Target, the phosphohistidine phosphatase SixA from Desulfobotulus alkaliphilus: MEIPANPALLEKIRSGGYVLYMRHGRTDPHQPDQVPIDLEDCATQRPLIDQGRAEIIMVGKALRRAGIPISTVLVSPLCRAVESALLAFGPDFQVENKLMYTAHLTSRQKLPIIARTLELIATPVSEPEQNRMLVAHAPNLADIMGYFPEREGTVIVFRPLGNGKYEYIASILPEDWDGLLDYQ

Starting minibinder, 91 residues: MSDDDFDDFDRKSRKLYVKDLAEFFEENRETFKRFFKKSGNKKILPIYKEIIEAMKEMKKSGDEEDIEEFFKLLREFLKELMKRQRKRRKN

Predicted structure:
Amino acid sequence: MEIPANPALLEKIRSGGYVLYMRHGRTDPHQPDQVPIDLEDCATQRPLIDQGRAEIIMVGKALRRAGIPISTVLVSPLCRAVESALLAFGPDFQVENKLMYTAHLTSRQKLPIIARTLELIATPVSEPEQNRMLVAHAPNLADIMGYFPEREGTVIVFRPLGNGKYEYIASILPEDWDGLLDYQ
Amino acid sequence: MSDDDFDDFDRKSRKLYVKDLAEFFEENRETFKRFFKKSGNKKILPIYKEIIEAMKEMKKSGDEEDIEEFFKLLREFLKELMKRQRKRRKN
């Protein structure tokens, strides 16, 4: 079950030390991924729609208005994730291949992606006053913890505990930001 | 949900985010400037300039054609960015 955020959580995230995980923006279900996917060609990948782009821009703006410091942005190699990262955070991000979409992969192919995604969620942030942002997909979280964030653009908040351990703190849906920011 | 419902929602969404698009490019102007200086990719700067001009036309006219032109340029910009990001992954 999704855990709702509250204004007190924003103060904690502002202080740093969290891992934030954003599901990419809303996509067009009528243009499915080519299987096997071609990471070099966005035309073969399920694209964002304009509503999804607008929602991601708003979420990025909301994160900045909340004063949430983000030192590192790591992004899945799929075009929908890369575009989401660009629209939310600008062009200064790093592509992390092991954040890629897992739904087209065999169980064996998923293992290094699951392991790396868990590592990125569980590893404490090296600059304790900063947060790490991951931009990726819903199946990755379902594979790790059995939670599928149904709403695209959701920012999931994790507290890394080290040694492969983490705490799921809350999920912030795109529509939650207005209410959260009004309390400030 | 029908295809007609999807299309109608998408058109309304386009009108809602024109302001946010303009703010996005203004807020990231210094980041883009530093990125272009450091990158050396001669193709990406001209595309960025076309995006800025398309944004101005989109704001002025509000026409669907200008909005679509902006998104075409955004997709070209992403294509060039991803080529550069893939090169950065190699050590």

The binder's first and third helices lie against a site that includes the target's helical residues Asp50, Arg53, Ile57, Lys61, Glu83 and Leu86, and the loop around Pro91. Every structure and outcome here is computed, not measured in a lab.

Problem 1. Y17F and T31S change binder Tyr17, which touches target Asp50 and Ala54, and binder Thr31, which touches target Pro91. Is this variant a predicted improvement over the starting design?

Solution. Yes, and it becomes the working design. The pose shifts: Phe17 meets target Ala54 and Ile57, while Ser31 keeps Pro91 and hydrogen-bonds to target Asp92. Dropping the hydroxyl may suit the nonpolar surface, but either edit could be responsible.

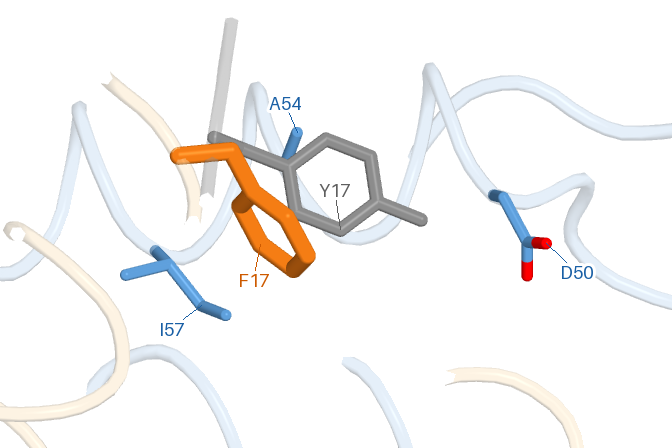
Y17F beside target Asp50, Ala54 and Ile57, with the old side chain gray, the new one orange and target residues blue. In every panel, a dashed line is a polar contact in that particular model; the discussion ignores those that don't recur across predictions.

Problem 2. Binder Arg89 grazes target Glu40. If R89A were the only difference, would predicted binding remain the same?

Solution. No, it would increase, and the edit is kept. Ala89 rests on target Val95. A small nonpolar group probably fits here better than a long, charged chain making little contact.

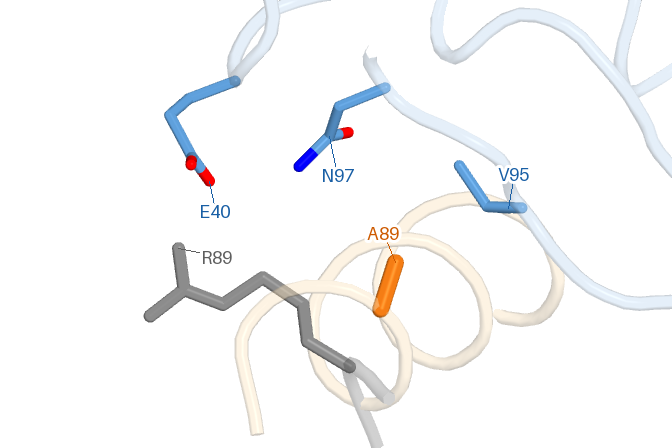
R89A near target Glu40, Val95 and Asn97.

Problem 3. Binder Leu16 has no steady contact, Leu78 touches target Glu83 and Leu86, and Met82 touches target Cys42, Cys79, Val82 and Glu83. Assess whether L16H, L78I and M82V together damage predicted binding.

Solution. They don't; it improves, and all three carry forward. His16 stays off the interface, Ile78 adds target Val82, and the binder's Val82 retains target Cys79 and Val82. The branched side chains may fit more snugly, though no edit is isolated.

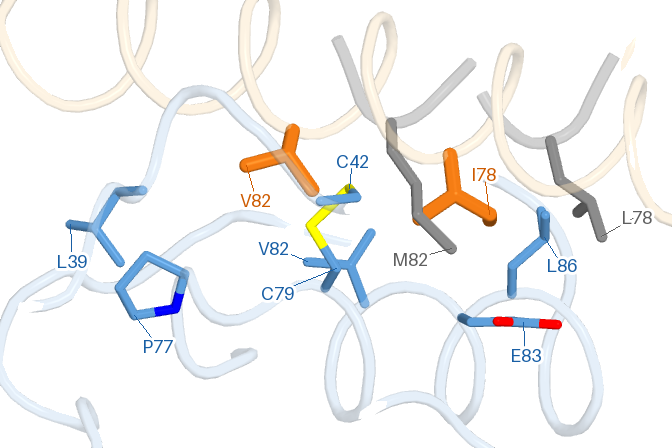
M82V and L78I facing target Cys79, Val82, Glu83 and Leu86.

Problem 4. Binder Leu74 brushes target Glu83 and Leu86, and Ile78 sits against both and target Val82. Is the L74Q, I78K variant predicted to gain or lose affinity?

Solution. It is predicted to lose a great deal, and is dropped. No reliable pose emerges, so the new contacts are unknown. Polar groups plausibly disrupt a largely nonpolar contact.

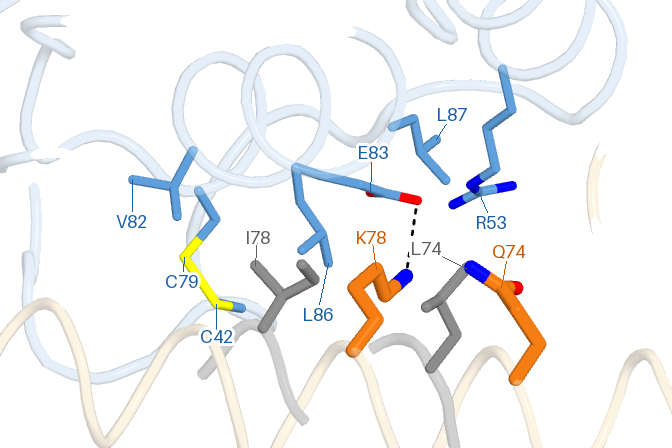
I78K and L74Q near target Val82, Glu83 and Leu86.

Problem 5. Binder Phe17 lies against target Asp50, Arg53, Ala54 and Ile57, while Leu45, in the binder's second helix, has no steady contact. In predicted binding, is F17Y with L45A an improvement or a regression?

Solution. A large regression, so the working design stands. The pose shifts and Tyr17 retains only target Ala54. This agrees with step 1 in favoring phenylalanine, although L45A might also weaken the binder's fold.

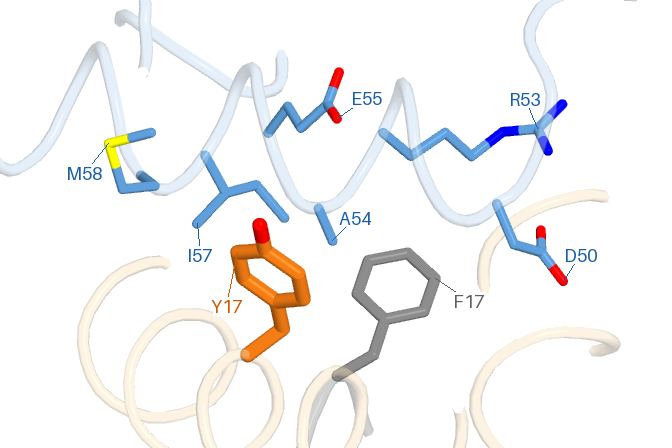
F17Y beside target Asp50, Arg53, Ala54 and Ile57.

Problem 6. Binder Asp20 touches target Ile57 and forms a salt bridge with target Lys61. Would you call D20A a gain or a loss for predicted binding?

Solution. Seemingly a wash, and it is not adopted. Ala20 still touches Ile57, and binder Glu27 picks up a salt bridge to Lys61, perhaps offsetting the lost one.

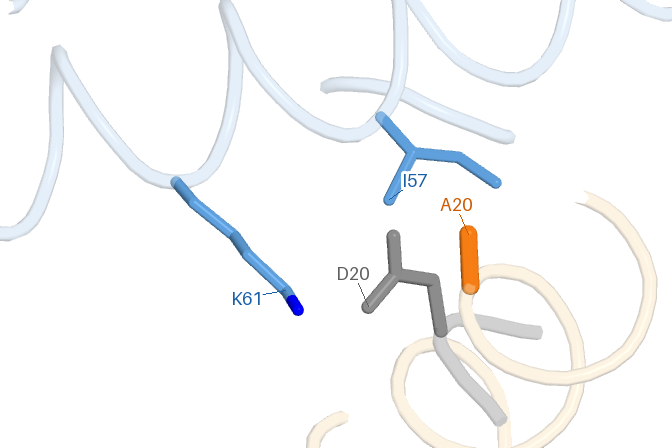
D20A near target Ile57 and Lys61.

Problem 7. Binder Phe71 rests on target Asp50 and Arg53, and binder Lys79 skims target Glu40 and Cys42. Is F71K with K79A a predicted improvement over the working design?

Solution. Yes, and both edits stay. Lys71 forms a salt bridge with Asp50, despite the like charge of Arg53 nearby, and Ala79 just grazes Cys42. The charge pairing may help, but its effect cannot be separated from K79A.

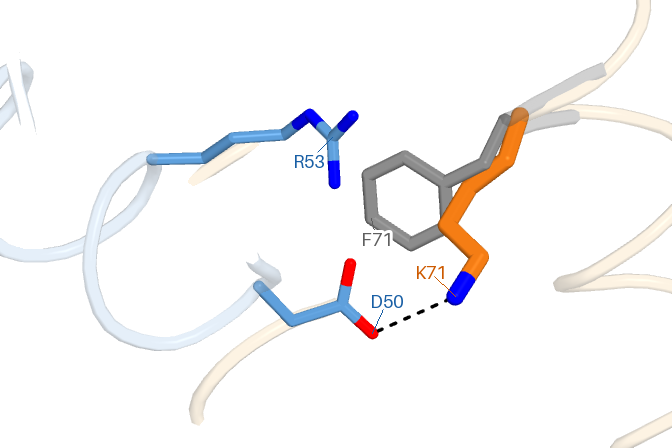
F71K beside target Asp50 and Arg53.

Problem 8. Binder Leu21 lightly touches target Ile57, and binder Phe77 leans on target Leu86. If L21Y and F77E were the only differences, would predicted binding remain the same?

Solution. No, it would decrease sharply, so neither is kept. Tyr21 reaches target Ile57 and Leu87, but Glu77 makes no lasting contact. Replacing a ring beside Leu86 with a charge is a likely cost, though the bulkier Tyr21 could contribute.

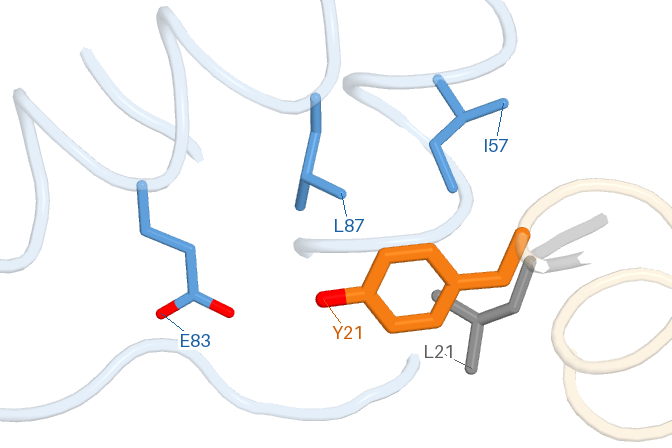
L21Y near target Ile57, Glu83 and Leu87.

Problem 9. Binder Phe77 contacts target Leu86. Assess whether F77Y damages predicted binding.

Solution. It doesn't; binding is stable, and the working design keeps Phe77. Tyr77 also contacts Leu86, suggesting that the ring does the work and the hydroxyl is tolerated.

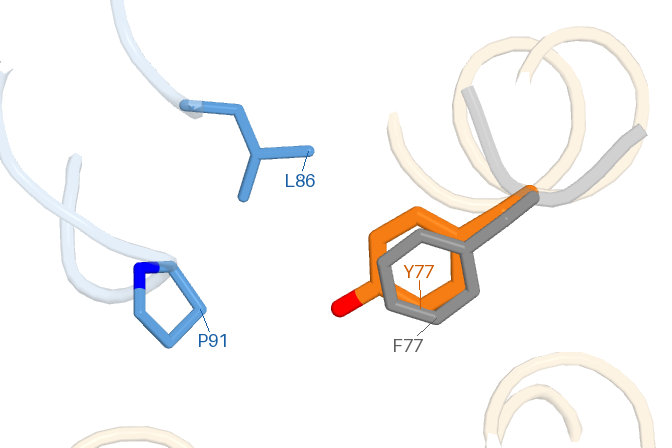
F77Y near target Leu86 and Pro91.

Problem 10. Binder Phe32 spans target Leu86 and Pro91. Is the F32A variant predicted to gain or lose affinity?

Solution. A heavy loss is predicted, and the edit is discarded. Ala32 reaches only Pro91. Binder Leu81 also loses Leu86, and the salt bridge from binder Glu27 to target Arg64 disappears. The ring probably supports the surrounding interface.

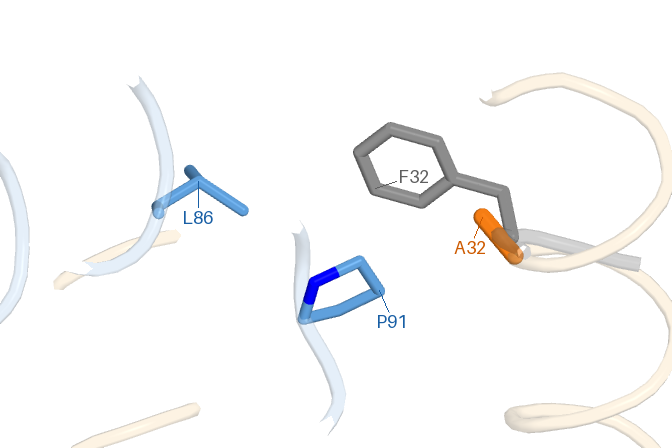
F32A beside target Leu86 and Pro91.

Problem 11. Binder Ile78 nestles against target Cys79, Glu83 and Leu86. In predicted binding, is I78R an improvement or a regression?

Solution. A severe regression, so Ile78 stays. Arg78 forms a salt bridge with Glu83, but gives up Cys79 and Leu86 and approaches the positive target Arg53. The new charge pair apparently cannot repay the lost packing and the repulsion, in keeping with step 4.

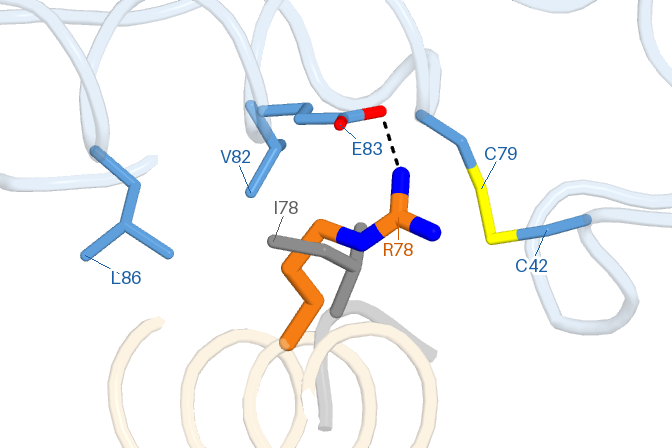
I78R facing target Cys79, Val82, Glu83 and Leu86.

Problem 12. In the current working design, binder Asp20 touches target Ile57 and has no salt bridge. Would you call D20A a gain or a loss for predicted binding here?

Solution. Seemingly a gain, and it is adopted. Ala20 settles on target Ala54, and binder Leu81 picks up target Phe93. Unlike in step 6, there is no bridge to sacrifice, which may explain why the same edit fares differently after F71K and K79A.

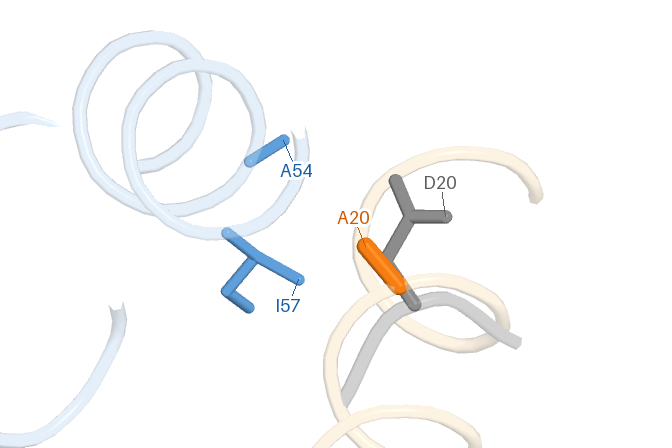
D20A near target Ala54 and Ile57.

Problem 13. Binder Leu81 touches target Leu86 and Phe93. Is L81V a predicted improvement over the working design?

Solution. No, it's on par, and Leu81 remains. Val81 holds Phe93 but loses Leu86, which suggests some tolerance for a shorter nonpolar side chain.

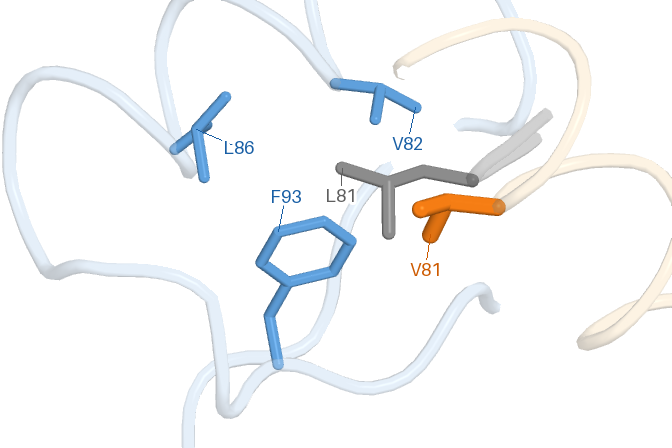
L81V near target Val82, Leu86 and Phe93.

Problem 14. Binder Phe32 lies across target Leu86 and Pro91. If F32L were the only difference, would predicted binding remain the same?

Solution. No, it would fall steeply, so Phe32 stays. Leu32 keeps only Pro91, and binder Lys38 loses its salt bridge to target Asp92. Together with step 10, this implies that the position needs the ring's size and shape as well as nonpolar character.

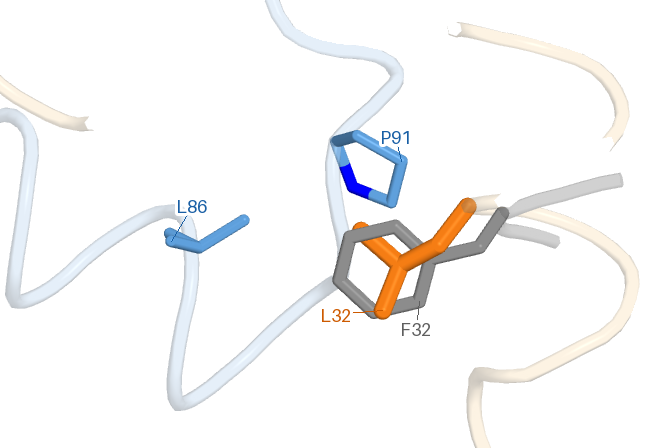
F32L beside target Leu86 and Pro91.

Problem 15. Binder Leu74 grazes target Arg53, Glu83 and Leu86, while Ile78 contacts target Cys79, Val82, Glu83 and Leu86. Assess whether L74I with I78L damages predicted binding.

Solution. It does; binding suffers, and the pair is rejected. Ile74 only brushes Glu83, Leu78 keeps Val82 and Glu83, and binder Leu81 also slips off Leu86. Both swaps preserve size, so shape likely matters, though either could be the cause.

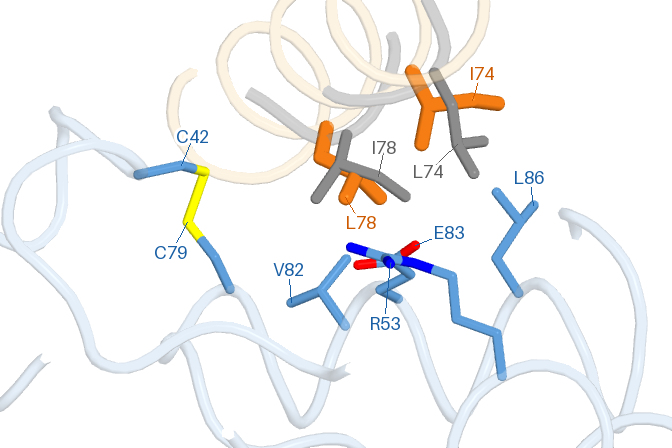
I78L and L74I near target Cys79, Val82, Glu83 and Leu86.

The best design comes from step 12 and carries L16H, Y17F, D20A, T31S, F71K, L78I, K79A, M82V and R89A. It is predicted to bind far better than the start, with a confidently modelled interface.

Final sequence: MSDDDFDDFDRKSRKHFVKALAEFFEENRESFKRFFKKSGNKKILPIYKEIIEAMKEMKKSGDEEDIEEFKKLLREFIAELVKRQRKRAKN

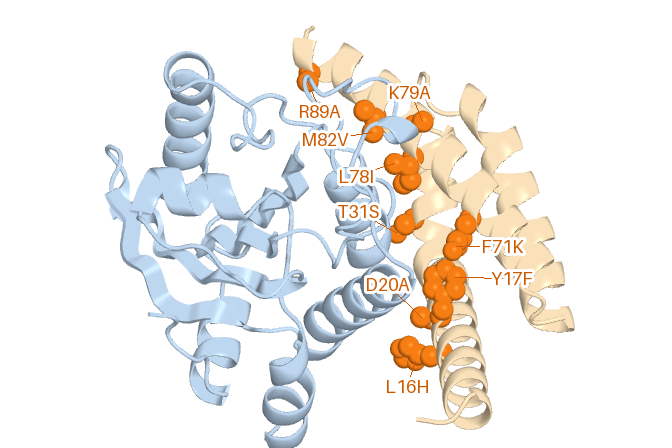
The whole final complex, with the target pale blue, the binder pale orange and side chains that differ from the start as orange spheres.

The predictions favor a binder that covers target Leu86 and its neighbors with well-fitted nonpolar side chains: phenylalanine at binder position 32, isoleucine at 78, an aromatic ring at 77, and leucine or valine at 81. Binder Phe24 joins this cluster but is never varied. Further out, they favor phenylalanine at 17, on the evidence of paired edits, and alanine at 89 and, once its salt bridge is gone, at 20.

Charges sit around the rim in the final model, where binder Glu23, Glu27, Lys38, Lys71 and Arg86 pair with target Lys61, Arg64, Asp92, Asp50 and Glu40, respectively. The predictions argue against shrinking Phe32, against a positive charge at 78 even when it gains a salt bridge, and, less certainly, against polar replacements for Leu74 or an acid at 77.